A nanobody against a fungal CENP-V/GFA domain protein

The surface covered by this nanobody was a patchwork of short strands, loops and a little helix on a CENP-V/GFA domain-containing protein from Chaetothyriales. It offered nonpolar side chains, exposed backbone and scattered charges. All structures and binding outcomes described here were estimated by computation, and none was measured.

Target sequence: MPSGSCFCGNIKVEYTGDPAMTALCHCADCRKISGGLYSYNIVVPSSNFTVSDGTPKEISKTADSGKTIINGFCPECGTTLYRYGDSFGGKDGMRIIKAGILDDVGVINSNKPGVELFAPERVKWVASVDGAAQKEAM

Starting nanobody: QVQLQESGGGLVQAGGSLRLSCAASGSTFNFDYLGWYRQAPGKQRELVAVILNGKINYADSVKGRFTISRDNAKNTVYLQMDSLRPEDTAVYYCNAGNGSEDSEEYWGQGTQVTVSS

Structure prediction before any mutation:
């Protein structure tokens, strides 16, 4: 059962089953949320995802489309752990795990991204992932 | 306008099977995201099964017992439910949309599944 934690360790999460999608996202919001050049995401049904310790804080943003996007983060250290929004069946549909927080790098190595979202926005000196589908948006 | 309609619900004994159908009308059945959800009395709605960009995924509670499939020629998505348990009792809804956070999503009206012990 893959598990992860925030930087300070106060919040722990787990997921079960196979991911529905593995992705890099190159959009500006993902750069701002991660503080990196993209986000690395594992998408699972919400029923397969658990906050096993601690209490994340959630913050919402309205996307350009008018749809709500919610990020769950640790209020003590600021680590973003997961995201969901109005799409993908809403709160009860999917959880988008910011999968760089997973504790076992072996799980990360085994879950090479299958798709790169917002590929035209990829920082120009970052190479694409071989074999990943390149999408203009999500 | 796209409309989704579920059918195939009913009363069944534990261990039995049902096949749910969700037919789309009003547009081409060309969605990146096709899912089945359920809501039991007094509980939050939960995702049961999904086809996302051609890849199938299941909630752990139904994996190995339920099968989602699609028939694009009939604009229909199916949920085959085998080895049913009383805890599978719920209203089942289908949902369709594109896999973007910026796209429209559509919901059906729901079909009742009741599993007696």
């Amino acid at each position: 059962m893959p598990s992860g934690s925030c930087f300070c360790g106060n919040i722990k999460v787990e997921y079960t089953g196979d991911p529905a999608m593995t992705a890099l996202c190159h959009c500006a919001d993902c750069r701002k949320i991660s503080g990196g050049l993209y986000s690395y995401n594992i998408v699972v049904p919400s029923s397969n995802f658990t906050v096993s310790d601690g209490t994340p804080k959630e913050i919402s943003k309205t996307a350009d489309s008018g749809k709500t996007i919610i990020n769950g983060f640790c209020p003590e250290c600021g680590t973003t752990l997961y995201r969901y929004g109005d799409s993908f069946g809403g709160k009860d549909g999917m959880r988008i795990i910011k999968a760089g927080i997973l504790d076992d790098v072996g799980v990360i190595n085994s879950n090479k991204p299958g798709v790169e979202l917002f590929a035209p926005e990829r920082v120009k000196w970052v190479a694409s992932v071989d074999g990943a589908a390149q999408k203009e948006a999500m | 306008q796209v409309q989704l309609q579920e059918s195939g619900g009913g009363l069944v004994q534990a261990g039995g099977s049902l096949r749910l159908s969700c037919a789309a009308s009003g547009s081409t059945f060309n969605f990146d995201y096709l899912g089945w959800y359920r809501q039991a009395p007094g509980k939050q709605r939960e995702l049961v099964a999904v086809i996302l960009n051609g890849k199938i995924n299941y909630a752990d509670s139904v994996k190995g017992r339920f099968t989602i499939s699609r028939d694009n020629a009939k604009n229909t998505v199916y949920l085959q439910m085998d080895s049913l348990r009383p805890e599978d009792t719920a209203v089942y809804y289908c949902n369709a949309g594109n896999g973007s956070e910026d796209s429209e999503e559509y919901w059906g009206q729901g079909t009742q599944v009741t599993v007696s012990s």

Numbering runs sequentially along each chain and follows no antibody scheme. At the start, the binder's CDR2 lay over the target's Ala20, Met21, Pro45 and Met94, while CDR1, CDR3 and several framework residues met the target loop from Ser87 to Gly93. Each trial mutated the working design, meaning the best binder so far, and was compared with it.

The first trial was Lys55Tyr + Tyr58Arg. Lys55 had hydrogen-bonded to the backbone of target Pro19, and the backbone of Tyr58 to target Asn48. Predicted binding went down, and the pair was dropped. The variant could not be placed reliably on the target, so neither the cause nor the mutation responsible could be identified.

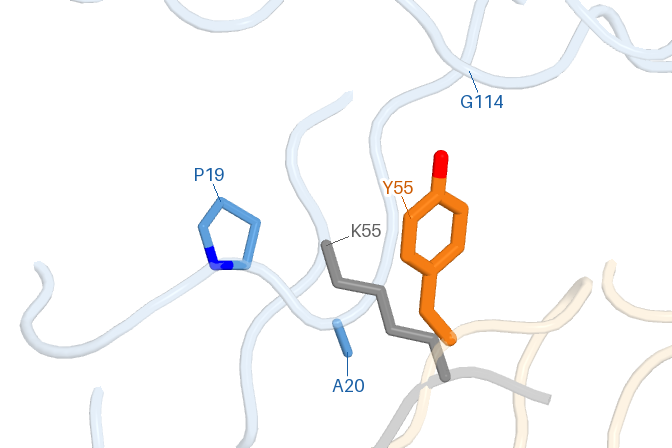
Lys55Tyr is shown near target Pro19, Ala20 and Gly114, with the old side chain gray, the new one orange and target residues blue, as in all the close-ups. Each close-up shows one of several predicted models, with close polar atoms joined by dashes; a bond that most other predictions lack is treated as absent in the text.

The second trial was Gly97Asn, at a CDR3 position with no consistent target contact. The binding outlook was likely positive, and the mutation was kept. Asn97 hydrogen-bonded to target Lys67, although the binder's Tyr33 and Tyr37 traded their bonds to the backbone of target Phe88 for new packing nearby. The added polar contact may have helped, as may the stiffening of a loop that loses a glycine.

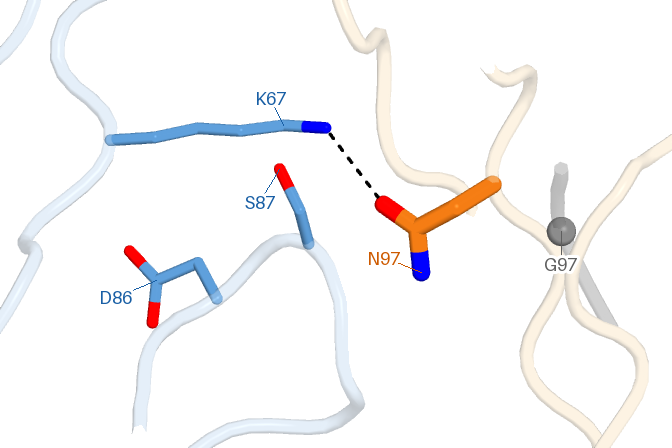
Gly97Asn is shown with target Lys67, Asp86 and Ser87.

The third trial, Tyr33His, replaced a CDR1 ring that rested against target Phe88, Gly89 and Met94. With histidine in place, the binder was predicted to underperform the working design, and tyrosine stayed. No dependable model of the complex emerged, but a smaller, more polar ring would plausibly cover this nonpolar patch less well.

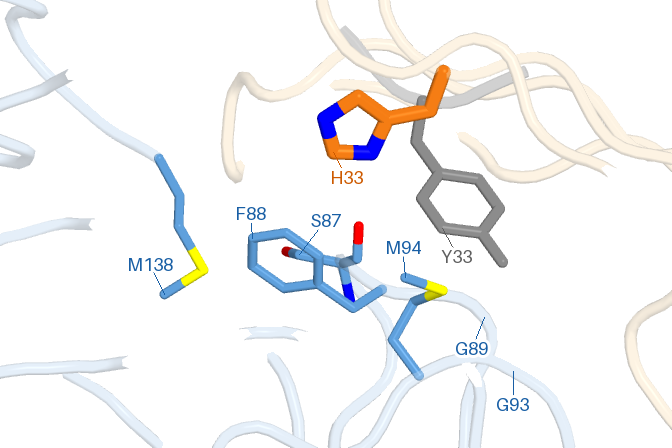
Tyr33His is shown with target Phe88, Gly89 and Met94 and their neighbors.

The fourth trial combined Asn57Asp + Ser100Tyr. Asn57 had packed against target Ala20 and Pro45 and bonded to the backbone of target Asp18, while Ser100 only grazed target Ala137. The pair left the predicted hold on the target much looser and was discarded. The binding geometry was uncertain. A carboxylate beside nonpolar residues and the target's Asp18 may have been unwelcome, but the added bulk at position 100 could also have contributed.

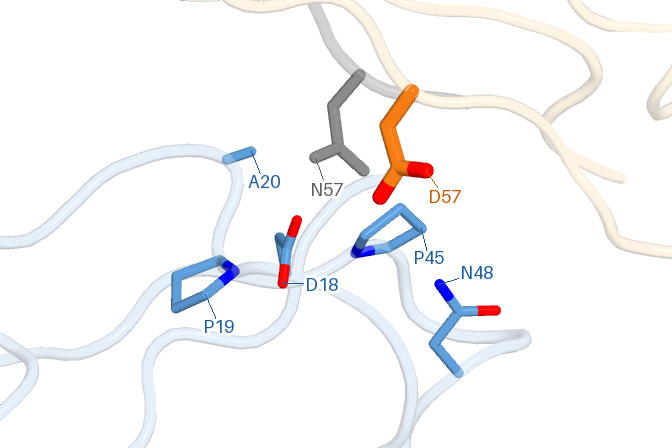
Asn57Asp is shown with target Asp18, Pro19, Ala20, Pro45 and Asn48.

The fifth trial was Lys55Ser. By this stage the lysine merely brushed target Ala20. The mutation was predicted to be an improvement and joined the working design. Serine made equally little contact, while the binder's Ser103 went from packing against target Lys67 to hydrogen-bonding with it. The local contacts did not explain the gain.

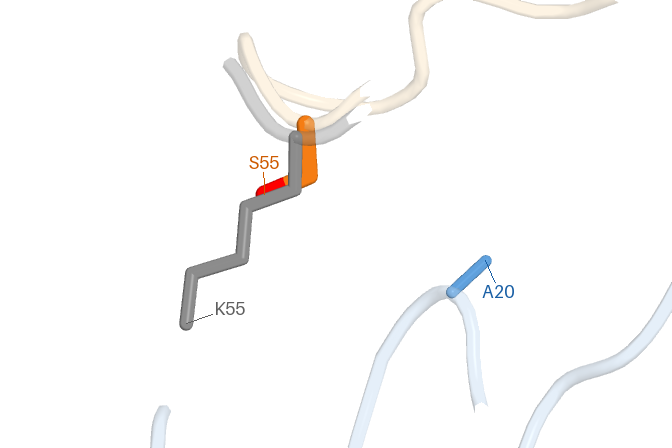
Lys55Ser is shown beside target Ala20.

The sixth trial was Asn53Leu + Ser100Asp. Asn53 had lain against target Met21, and the backbone of Ser100 bonded to target Lys67. In the predictions the variant looked like a better binder, and both mutations were carried forward. Leu53 packed against target Met138, while Asp100 kept the backbone bond. Leucine suits a methionine neighbor and aspartate could complement the nearby lysine, but their contributions were not separated.

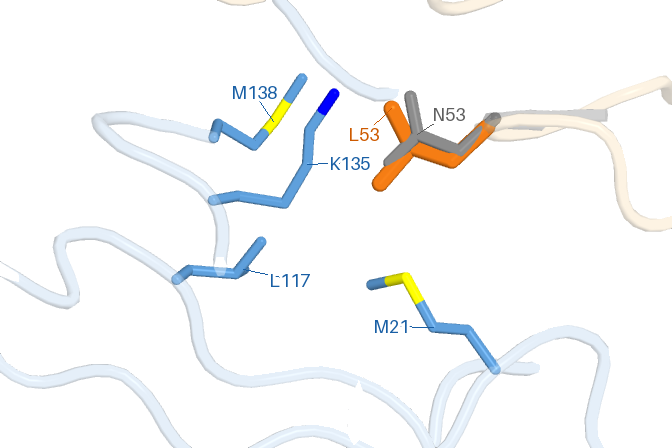
Asn53Leu is shown with target Met21, Leu117, Lys135 and Met138.

The seventh trial was Asn57Tyr + Asn98His. Asn57 now bonded to the backbone of target Asp18 and Pro19 as well as touching Ala20 and Pro45, and the backbone of Asn98 bonded to target Lys67. Predicted binding fell sharply, and neither mutation was kept. Tyr57 retained the packing without the hydrogen bonds, and His98 retained its backbone bond. Elsewhere, contacts with target Gly89, Asp92 and Met94 were lost as others formed. The large ring at position 57 may have displaced the binder, though the histidine could have shared the blame.

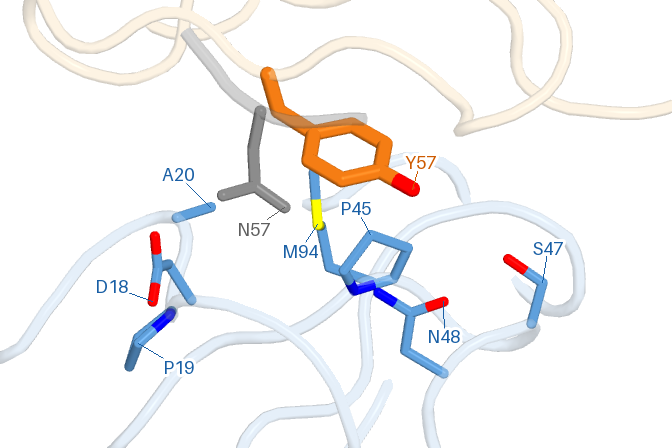
Asn57Tyr is shown with target Asp18, Pro19, Ala20 and Pro45 and their neighbors.

The eighth trial was Glu101Met + Glu105Asp, both in CDR3. Glu101 had bonded through its backbone to target Ser65, and Glu105 sat near the like charge of target Asp86. The computed outlook was positive, and both entered the working design. Met101 packed against target Phe88 and Met138, with its backbone bonded to Ser87. Asp105 lay against target Ser87 and bonded to the backbone of Phe88 and Gly89, and the binder's Tyr33 and Tyr37 regained their bonds to Phe88. Together, the mutations seemed to supply this loop with both nonpolar cover and polar partners.

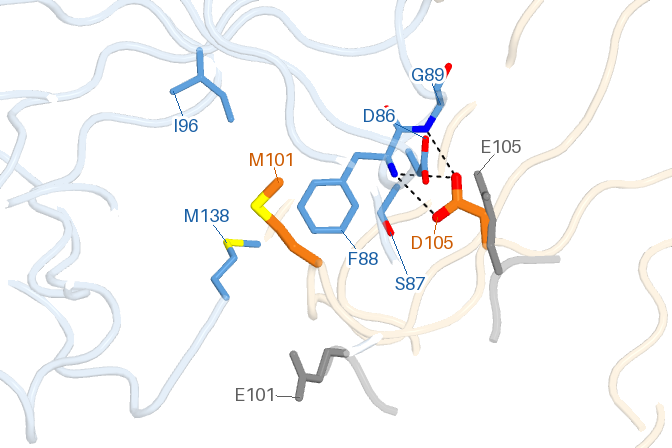
Glu101Met + Glu105Asp is shown with target Asp86, Ser87, Phe88, Gly89 and Met138, the old binder laid onto the new pose.

The ninth trial was Tyr33Trp. The tyrosine packed against target Phe88 and Met94 and bonded to the Phe88 backbone. With tryptophan in place, the binder was expected to fall far short of the working design, and the mutation was dropped. Trp33 kept the packing but lost the hydrogen bond, and the binder's Met101 came away from target Met138. Taken with the histidine result, this suggested that the site favored tyrosine's particular size and hydroxyl group over aromatic rings in general.

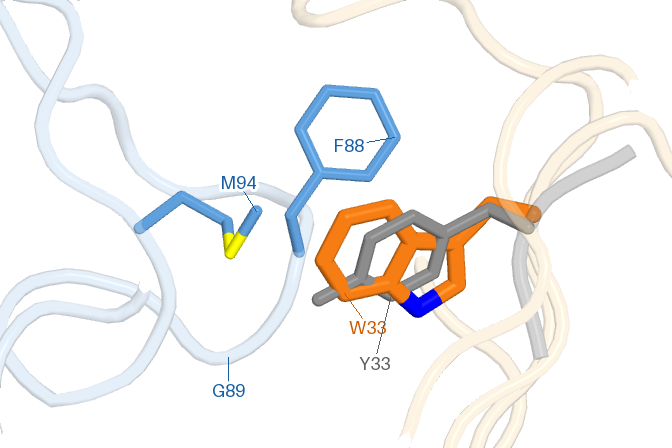
Tyr33Trp is shown with target Phe88, Gly89 and Met94.

The tenth trial, Leu52Tyr, changed a CDR2 residue that rested on target Met21. It left the modelled hold much looser, so leucine remained. Tyr52 reached target Phe88 as well as Met21, and CDR3 picked up contacts, but the binder's Leu47 lost target Asp92 and Gly93, and its Leu53 lost target Met138. The larger ring probably made room for itself at its neighbors' expense.

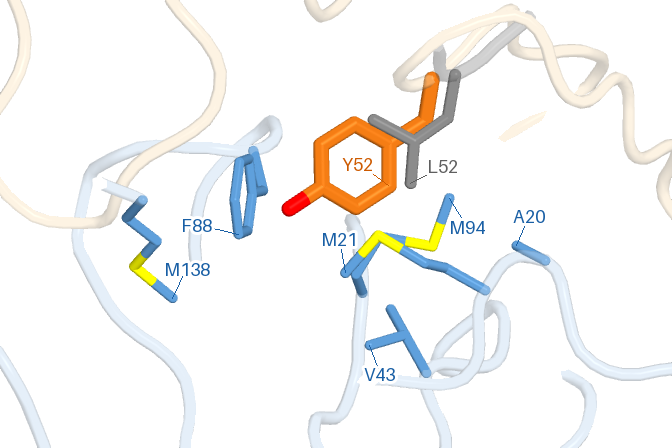
Leu52Tyr is shown with target Met21, Phe88, Met94 and Met138 and their neighbors.

The eleventh trial was Leu52Tyr + Asp105Gly, replacing both the leucine on target Met21 and the aspartate bonded to the backbone of target Phe88 and Gly89. This was predicted to be a major setback and was discarded. No trustworthy pose was found. Glycine has no side chain to make those bonds, but because the tyrosine alone had already fared badly, the cost of glycine could not be judged.

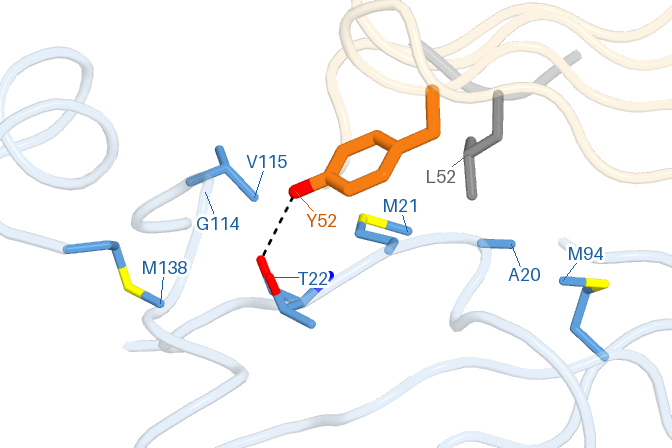
Leu52Tyr is shown with target Ala20, Met21, Met94 and Met138 and their neighbors.

The twelfth trial was Ser103Asn, at a residue whose backbone bonded to target Ser87. The variant looked neither better nor worse in predicted binding, and serine was retained. Asn103 made the same bond, probably because a main-chain contact depends little on which small polar side chain is attached.

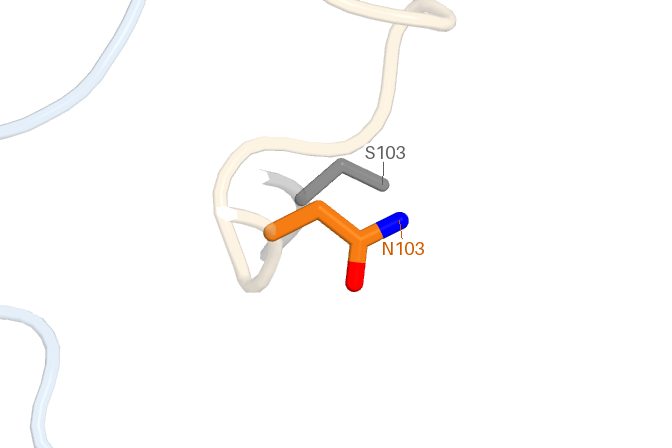
Ser103Asn is shown with no target residue close enough to be drawn.

The thirteenth trial was Val50Ile, where the valine made only glancing contact with target Met94. Predicted binding went down, and valine stayed. Ile50 did pack against Met94, so the contacts offered no clear explanation. The extra carbon may have been awkward to accommodate.

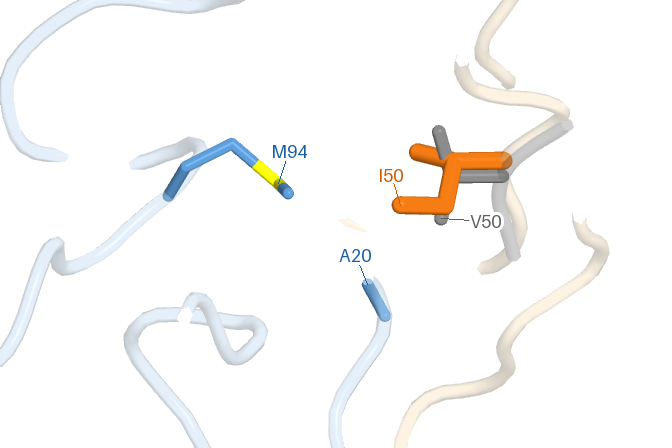
Val50Ile is shown with target Ala20 and Met94.

The fourteenth trial was Leu53Ile, replacing the leucine that lay against target Met138. The binding outlook was likely negative, and the mutation was set aside. Ile53 touched the same methionine. Any difference presumably lay in shape, since isoleucine branches closer to the backbone and may have sat less comfortably in the loop.

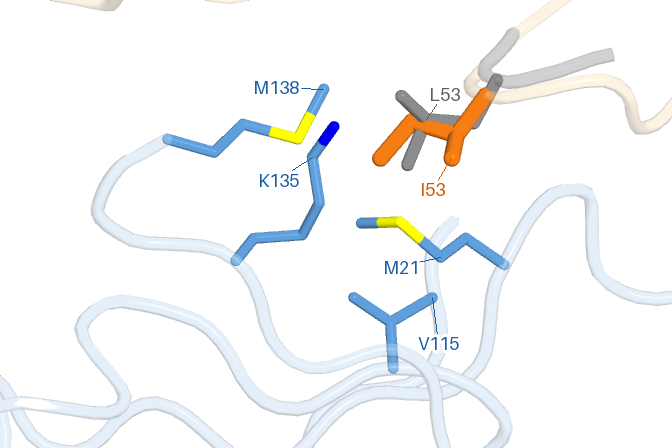
Leu53Ile is shown with target Met21, Val115, Lys135 and Met138.

The fifteenth trial was Asn57Ala. The asparagine still bonded to the backbone of target Asp18 and Pro19 and packed against Ala20 and Pro45. With alanine in place, the binder was predicted to outbind the working design by a wide margin, and the mutation was adopted. Ala57 kept the packing and gave up the hydrogen bonds. The binder's Glu46 gained packing and a hydrogen bond with target Ser47, while its Leu47 lost a backbone bond to target Asp92. A small nonpolar group probably allowed a better fit here, consistent with the poor showing of the pairs containing aspartate or tyrosine. The asparagine's bonds had evidently been dispensable.

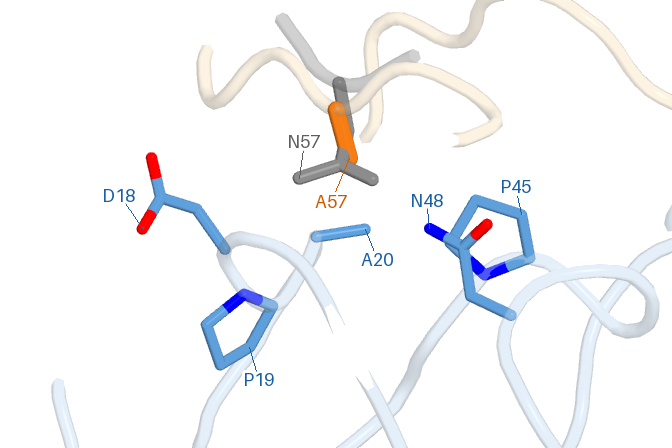
Asn57Ala is shown with target Asp18, Pro19, Ala20, Pro45 and Asn48.

The sixteenth trial, Asp105Glu, restored the original residue in place of the aspartate that lay against target Ser87 and bonded to the backbone of Phe88 and Gly89. It left the predicted hold looser, and aspartate was kept. Glu105 lost those contacts and sat near target Asp86, while the binder's Tyr33 and Tyr37 lost their bonds to target Phe88. Glutamate had reached this backbone in the starting design, but in the altered binder its extra length seemed to steer the charge toward repulsion. This reversal gave the aspartate some credit of its own.

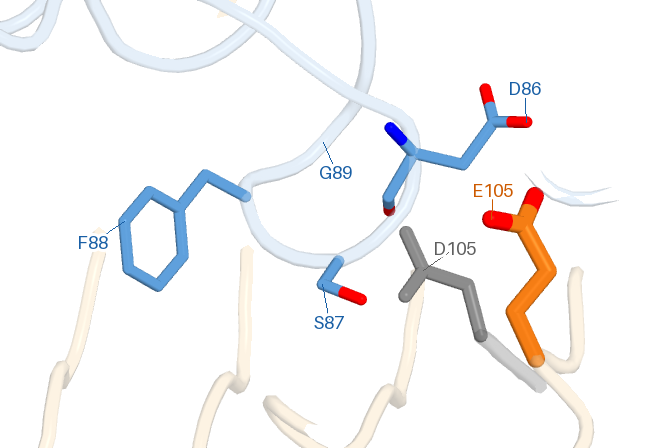
Asp105Glu is shown with target Asp86, Ser87, Phe88 and Gly89.

The best design overall came from the fifteenth trial and carried Asn53Leu + Lys55Ser + Asn57Ala + Gly97Asn + Ser100Asp + Glu101Met + Glu105Asp. Its interface was modelled with confidence, and it was predicted to bind far better than the starting nanobody.

Final nanobody: QVQLQESGGGLVQAGGSLRLSCAASGSTFNFDYLGWYRQAPGKQRELVAVILLGSIAYADSVKGRFTISRDNAKNTVYLQMDSLRPEDTAVYYCNANNGDMDSEDYWGQGTQVTVSS

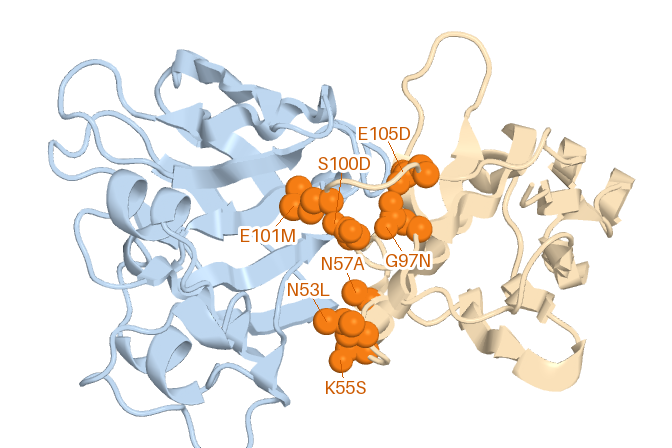
The final complex is shown with the target pale blue, the binder pale orange and the side chains that differ from the start as orange spheres.

The predictions favored a binder that met the target's Ser87 to Gly89 loop in two ways. Tyr33, Tyr37 and the short acid Asp105 hydrogen-bonded to its backbone, while Tyr33, Asn97 and Met101 packed around its Phe88. The target's methionines were best served by moderately sized aliphatic residues, with the binder's Leu52 on Met21, Leu53 and Met101 on Met138, and Val50 on Met94. Against target Ala20 and Pro45, the predictions strongly favored a small alanine at position 57. Around the edge, the binder's Lys63 and Glu104 formed salt bridges with target Asp18 and Lys67, though neither binder residue was varied.

The predictions disfavored histidine or tryptophan at binder position 33, tyrosine at 52, isoleucine at 50 or 53, and a longer acid at 105. Bulk or negative charge at 57 also looked unpromising, although each was tried only alongside another mutation. On this surface, side chains of the right size and shape tended to fare better than larger ones that added a contact.